Scientist: A glutamate near the start of the target chain stands out, a negative charge in a site that also holds two phenylalanines and an isoleucine. The target is a MalK-like OB fold domain-containing protein from Atribacteria, possibly just one domain of it, and the binder is a nanobody.

The target sequence: MNFIEGVLWDTSQGKLQVGHLQLEFNTSKNGGKDHKEVILGIRPENIEVSVSPKQGFFEAQSDFIEPIGNRIIIHLVAMKLKMKAKIEKIKEINKGSKVWVKFPSDRILLFDPKNGDKIFP

The starting nanobody: QVQLQESGGGLVEAGGSLRLSCLGSGLITSFNRMGWFRQAPGKEREFVASINKSGDFTNYADSVKGRFTISRDNAKNTVYLQMSSLKPEDTAVYYCAGIQIPYGKVWGQGTQVTVSS

Predicted complex (target, then binder):
Amino acid sequence: MNFIEGVLWDTSQGKLQVGHLQLEFNTSKNGGKDHKEVILGIRPENIEVSVSPKQGFFEAQSDFIEPIGNRIIIHLVAMKLKMKAKIEKIKEINKGSKVWVKFPSDRILLFDPKNGDKIFP
Amino acid sequence: QVQLQESGGGLVEAGGSLRLSCLGSGLITSFNRMGWFRQAPGKEREFVASINKSGDFTNYADSVKGRFTISRDNAKNTVYLQMSSLKPEDTAVYYCAGIQIPYGKVWGQGTQVTVSS
């Protein structure tokens, strides 16, 4: 699972600030603060990757590719954030390739950076 | 499972300083975060500070912010809590914790800190 630190959850607007990116996200059921620091978790197999720009995707760069049987692990960098995506092999993706990435909102996990407890879902 | 051992506790006068250490029997980089927690007699264990694997993200309880500093030395497999400007209210048993998201925490045995007025 990927863990991204320093994420700000705007519980009133249902958005996540990841670096300079704002991601659409569900409104907290028990929203208390306008902004809350959280750890974002997402599984590599749940990250969507495109070789071309798409609505709702953000830009990232492939650092290197790790083959695992019939699939690949892409080591991605976006705004100094490192993450891994696990996808079907795509010939157009090599070291240094520009790619577009989406964190599906129903696949995002949030954790408390103080104690590590899961706070969403 | 990694075992954690705290050291550096003791008796100190108000306004004084102490440095706590936490040594792992195995790699503490196996945890997502390392943390310090404390428990005063008759109270619940409370969060003090936490630090991520690389050391570039820290969190502090409001009651210790500006007075305590968490740090880590991965080469020495050790986490530190530098405590300054100690108050009688800081008197507690201090626990090191290895935080494995999402599974839970591994606790040390604790070290007593007593701050006299």

Numbering each chain sequentially, without an antibody scheme, how do they meet?

Colleague: All structures and outcomes here are computed predictions, untested by experiment. That glutamate, Glu5, forms a salt bridge with the nanobody's Arg33 in CDR1. CDR2 reaches the target's Glu5, Gly6, Glu37 and Pro113, while CDR3 covers its Phe3, Phe111 and the loop from Asn115 to Asp117. The nanobody's framework residues Phe47 and Phe37 rest against the target's Lys114 and Asn115, respectively.

Scientist: The nanobody's Asn59, in CDR2, hydrogen-bonds to the target's Glu37 and lies against Pro113. What does p.Asn59Trp do?

Colleague: It is predicted to diminish binding. Tryptophan touches the target's Pro113 and Lys114 but loses the bond to Glu37. The nanobody's Arg33, Ser50 and Phe57 each lose a contact too, suggesting that the bulky ring unsettles its neighbours.

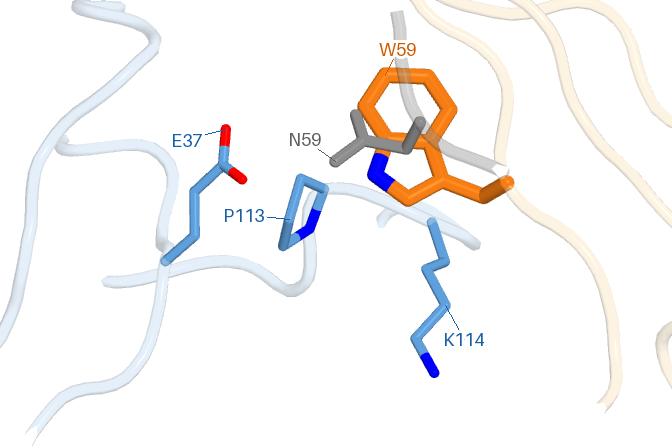
The p.Asn59Trp substitution, old side chain in gray and new in orange, with target residues Glu37, Pro113 and Lys114 in blue. Each close-up shows one of several predicted models, with close polar atoms joined by dashes; the text counts only contacts that most of the models share.

Scientist: Phe57, also in CDR2, rests on the target's Glu5 and Gly6. What about p.Phe57Tyr?

Colleague: Predicted binding is reduced. Tyrosine keeps both contacts, but the nanobody's Arg33 stops packing against the target's Pro113. The added hydroxyl finds no hydrogen-bond partner and may shift the fit.

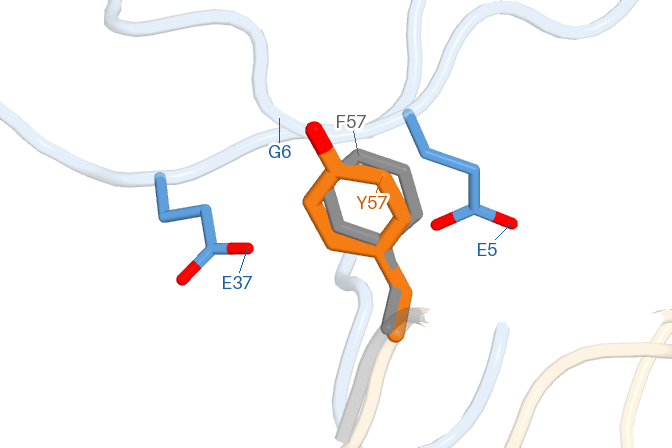
The p.Phe57Tyr substitution beside the target's Glu5, Gly6 and Glu37.

Scientist: Next door, Asp56 has no stable contact with the target. How does p.Asp56Gly fare?

Colleague: Predicted binding is essentially unchanged. Glycine makes no lasting contact either, so this side chain appears to contribute little. The starting design remains the running best.

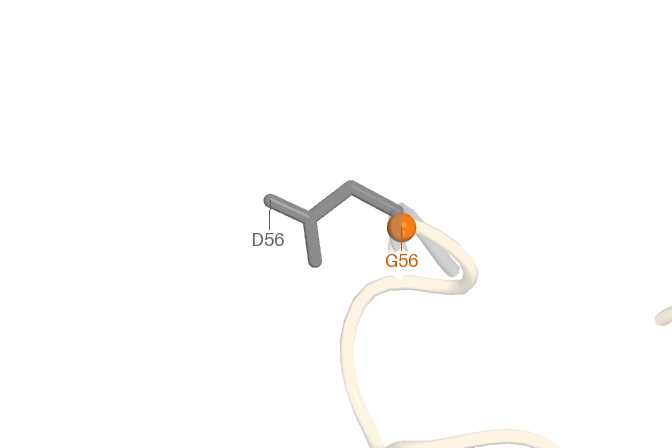
The p.Asp56Gly substitution, with no target residue near enough to draw.

Scientist: And p.Phe57Leu, replacing the ring that lies on the target's Glu5 and Gly6?

Colleague: That is predicted to boost binding, and the variant becomes the running best. Leucine keeps the contact with Glu5 and gives up Gly6. A smaller hydrophobic side chain may settle more comfortably here, though the contacts alone don't explain the gain.

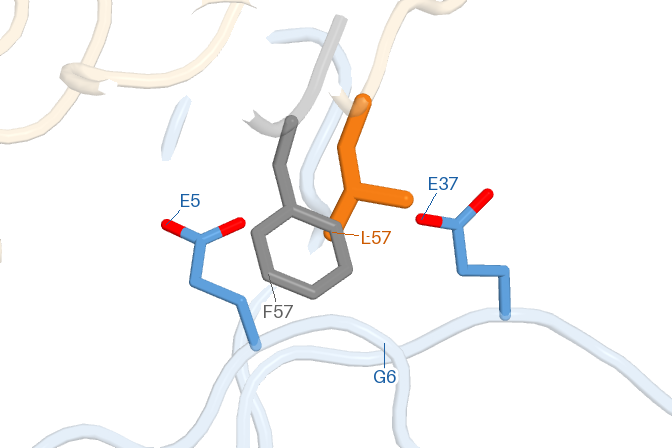
The p.Phe57Leu substitution with the target's Glu5, Gly6 and Glu37.

Scientist: Asn52, in CDR2, only grazes the target's Glu5. What happens with p.Asn52Phe?

Colleague: It is expected to hurt badly. No reliable binding arrangement emerges, so there are no new contacts to describe. Possibly the ring crowds the space around Glu5.

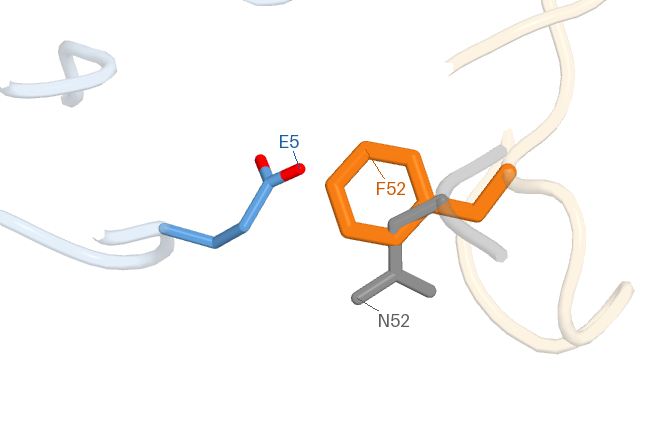
The p.Asn52Phe substitution near the target's Glu5.

Scientist: The running best has Leu57 against the target's Glu5. What comes of p.Leu57Ala?

Colleague: Predicted binding is sharply reduced, and the nanobody's placement becomes uncertain. A lone methyl group is probably too short to supply the packing that leucine provides.

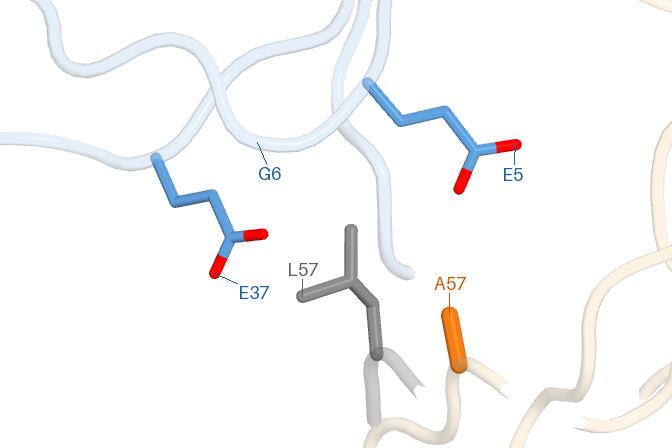
The p.Leu57Ala substitution alongside the target's Glu5, Gly6 and Glu37.

Scientist: What about p.Leu57Asn, which puts a polar side chain of similar size at that Glu5 contact?

Colleague: It is predicted to diminish binding greatly. Asparagine hydrogen-bonds to the target's Glu37 but no longer packs against Glu5. The nanobody's Asn52 gains a hydrogen bond to Glu5, while its Asp56 comes close to that same negative charge. The new bonds apparently cannot offset the lost packing and likely repulsion.

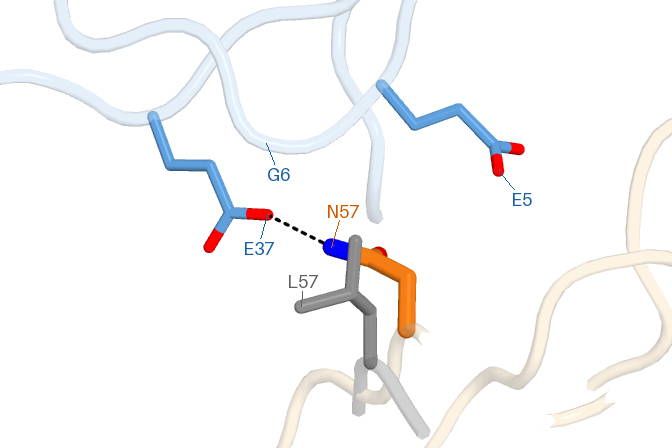
The p.Leu57Asn substitution with the target's Glu5, Gly6 and Glu37.

Scientist: In CDR3, Ile101 sits against the target's Phe3, Phe111 and Gly116. How does p.Ile101Phe do?

Colleague: This substitution is expected to hurt severely, and the complex has no dependable predicted arrangement. The patch is hydrophobic, but a rigid ring may be too large for the space.

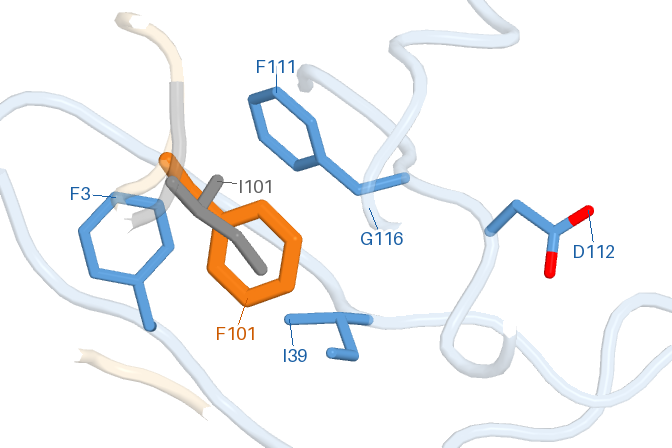
The p.Ile101Phe substitution among the target's Phe3, Ile39, Phe111, Asp112 and Gly116.

Scientist: Thr29, in CDR1, makes no consistent contact with the target. And p.Thr29Ser?

Colleague: It leaves predicted binding about the same. Serine also stays off the target, so the missing methyl group probably matters little. The running best keeps threonine.

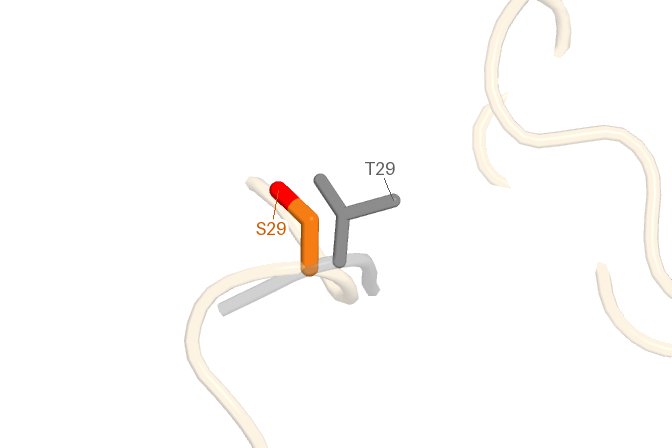
The p.Thr29Ser substitution, with no target residue close enough to show.

Scientist: Lys105, in CDR3, lies against the target's Asn115 and hydrogen-bonds to its backbone. What does p.Lys105Asn do?

Colleague: Predicted binding is effectively unchanged, and lysine stays. Asparagine keeps the backbone bond but loses the packing, and the nanobody's Pro102 loses touch with the target's Phe111. The positive charge seems dispensable here.

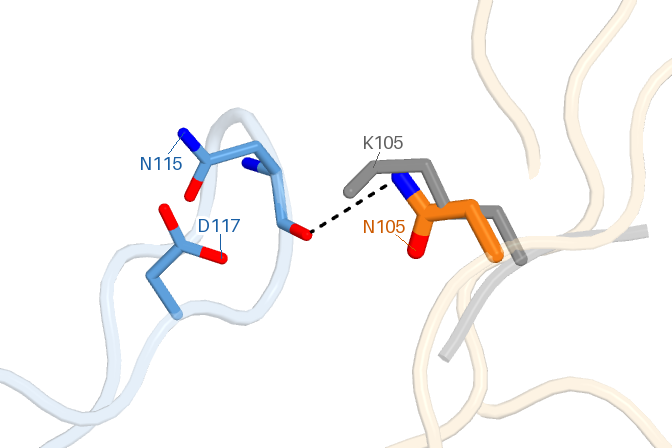
The p.Lys105Asn substitution beside the target's Asn115 and Asp117.

Scientist: Besides its salt bridge to the target's Glu5, Arg33 packs against Pro113 and hydrogen-bonds to that proline's backbone. What about p.Arg33Thr?

Colleague: Predicted binding is greatly reduced, with no trustworthy placement of the nanobody. Threonine is short and neutral, so it presumably cannot link those two parts of the target.

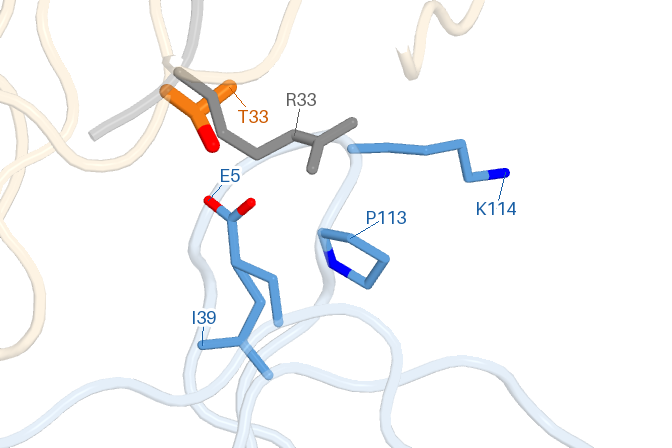
The p.Arg33Thr substitution with the target's Glu5, Ile39, Pro113 and Lys114.

Scientist: Back to Ile101, on the target's Phe3, Phe111 and Gly116. How does p.Ile101Leu fare?

Colleague: It is expected to help, and joins Leu57 in the new running best. Leucine keeps all three contacts and adds the target's Ile39. It has isoleucine's volume but branches farther from the backbone, which likely fills the patch better without a ring's bulk.

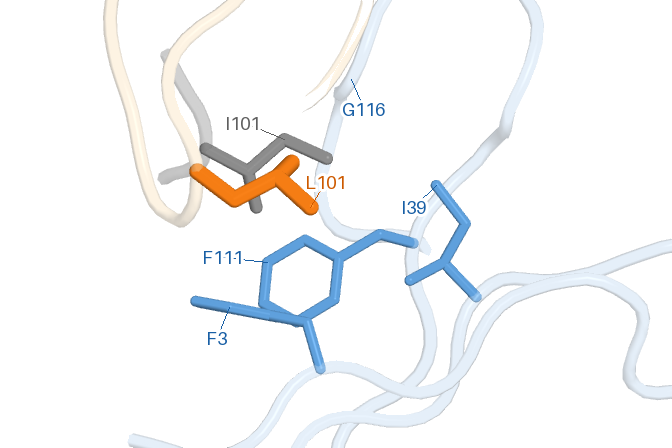
The p.Ile101Leu substitution among the target's Phe3, Ile39, Phe111 and Gly116.

Scientist: Leu57 still leans on the target's Glu5. What happens with p.Leu57Glu?

Colleague: It is predicted to diminish binding steeply, and no convincing complex results. The substitution replaces hydrophobic packing with a negative charge near the target's Glu5 and Glu37, so repulsion is a plausible cause.

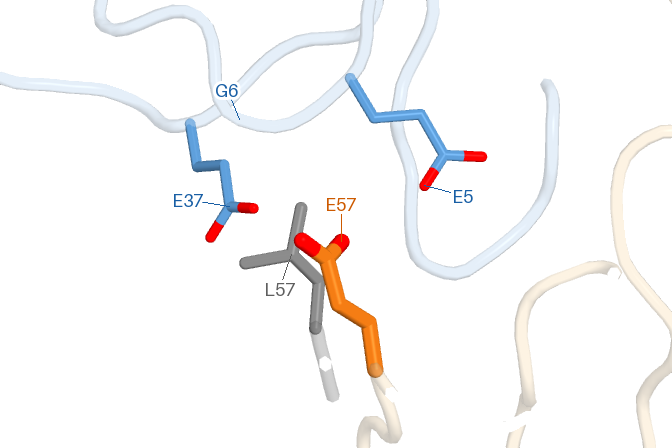
The p.Leu57Glu substitution near the target's Glu5, Gly6 and Glu37.

Scientist: And p.Arg33Tyr, replacing the arginine that links the target's Glu5 and Pro113?

Colleague: That is expected to hurt a great deal, leaving the binding arrangement unresolved. Tyrosine is large and can donate a hydrogen bond, but like threonine it is uncharged. Together they suggest that the position needs arginine's combination of charge and flexible reach.

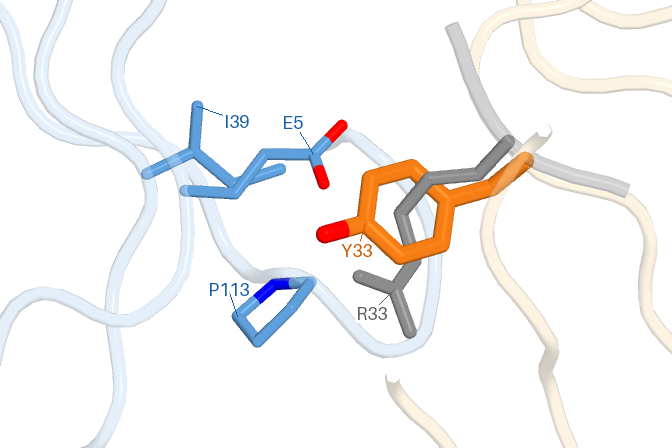
The p.Arg33Tyr substitution with the target's Glu5, Ile39 and Pro113.

Scientist: Tyr103, in CDR3, has no persistent contact with the target. What does p.Tyr103Pro do?

Colleague: Predicted binding is reduced. Proline only brushes the target's Phe111, Gly116, Asp117 and Lys118, which doesn't explain the decline. Following the nanobody's Pro102, a second proline may constrain the loop unfavorably.

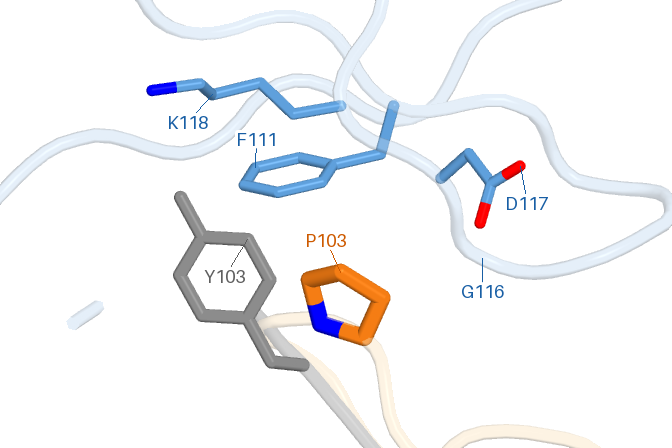
The p.Tyr103Pro substitution near the target's Phe111, Gly116, Asp117 and Lys118.

Scientist: What about p.Asn59Gln, lengthening the side chain that bonds to the target's Glu37 and touches Pro113?

Colleague: Predicted binding is roughly unchanged, so asparagine stays. Glutamine keeps both interactions and also touches the target's Lys114. Either amide seems adequate, probably because both preserve the bond that tryptophan loses.

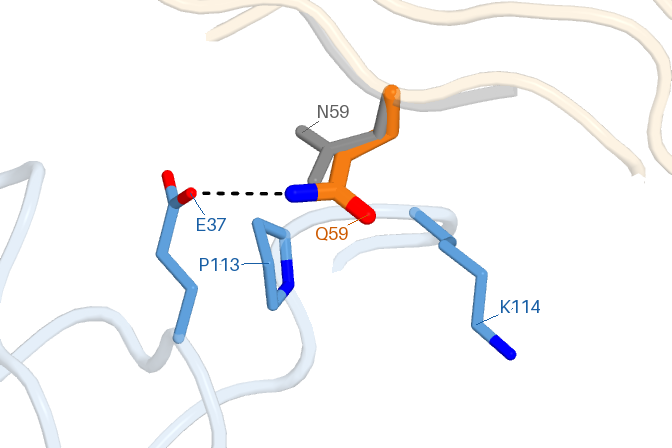
The p.Asn59Gln substitution beside the target's Glu37, Pro113 and Lys114.

Scientist: Ile99, in CDR3, contacts the target's Asn115. How does p.Ile99Tyr do?

Colleague: Predicted binding is improved, making this variant the running best. Tyrosine lies along the target's Lys114, Asn115 and Gly116 and hydrogen-bonds to the Lys114 backbone. The nanobody's Ser50 trades packing on Lys114 for a bond to its backbone, and Arg33 gains packing against the target's Glu5 and Ile39. A ring with a polar tip seems to suit this loop, covering it while engaging its backbone.

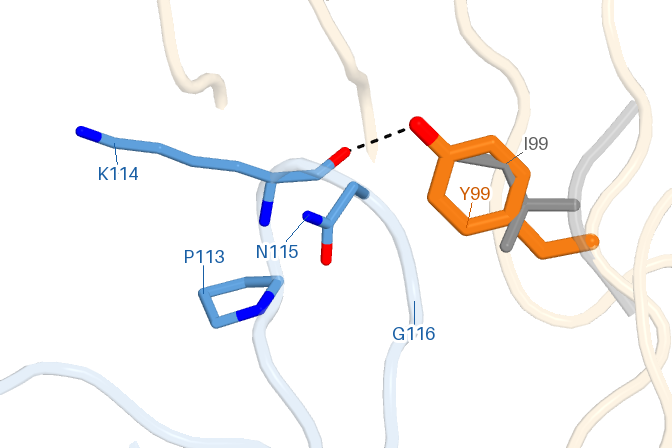
The p.Ile99Tyr substitution with the target's Pro113, Lys114, Asn115 and Gly116.

Scientist: With Tyr99 covering the target's Lys114 to Gly116 and bonded to the backbone there, what comes of p.Tyr99Leu?

Colleague: It is predicted to diminish binding substantially. Leucine touches only Asn115, as isoleucine does. Both Tyr99's and Ser50's bonds to the target's Lys114 backbone disappear, and the nanobody's Arg33 and Asn52 stop packing against Glu5. Hydrophobicity alone appears insufficient, although these variants don't separate the ring's contribution from the hydroxyl's.

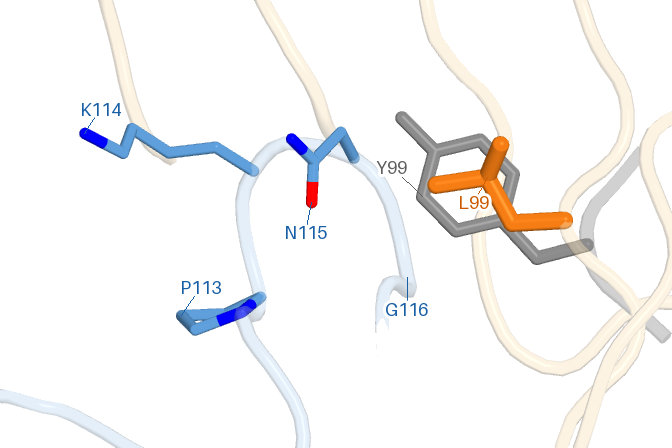
The p.Tyr99Leu substitution beside the target's Pro113, Lys114, Asn115 and Gly116.

Scientist: Which design is best overall?

Colleague: The one carrying p.Phe57Leu+p.Ile99Tyr+p.Ile101Leu. Its predicted binding is greatly improved over the start, and its interface is modelled with confidence.

Its sequence: QVQLQESGGGLVEAGGSLRLSCLGSGLITSFNRMGWFRQAPGKEREFVASINKSGDLTNYADSVKGRFTISRDNAKNTVYLQMSSLKPEDTAVYYCAGYQLPYGKVWGQGTQVTVSS

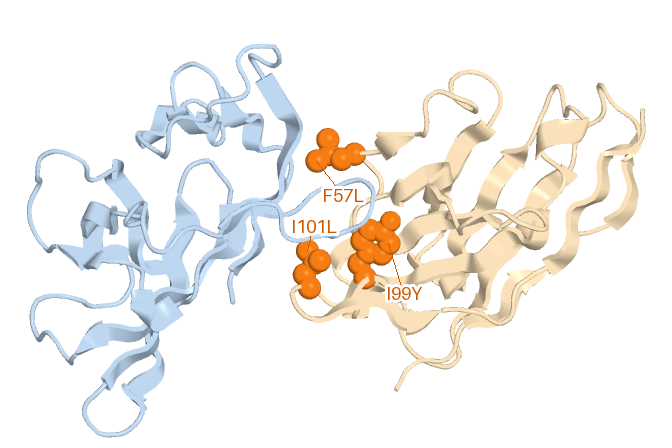
The final complex, with the target in pale blue, the nanobody in pale orange and the side chains that differ from the start as orange spheres.

Scientist: So what does this target want from a binder?

Colleague: The predictions favor arginine at binder position 33, pairing with the target's Glu5 and bonding to the Pro113 backbone. They favor leucine at 57 against Glu5, and leucine at 101 in the patch formed by the target's Phe3, Ile39, Phe111 and Gly116. Tyrosine at 99 suits the target's Lys114 to Gly116 loop, and an amide at 59 suits its Glu37. The binder's Ser50 and Lys105 add backbone bonds along that same stretch of the target, while its positions 29, 56 and 105 tolerate the substitutions tried.

The predictions argue against bulky rings at binder positions 52, 59 and 101, replacing Arg33, aliphatic side chains at 99, and proline at 103. At 57, tyrosine is disfavored, and very small, polar or acidic side chains strongly so. Overall, they favor closely fitted hydrophobic side chains, a positive charge facing Glu5, and hydrogen bonds to the target's loop backbone.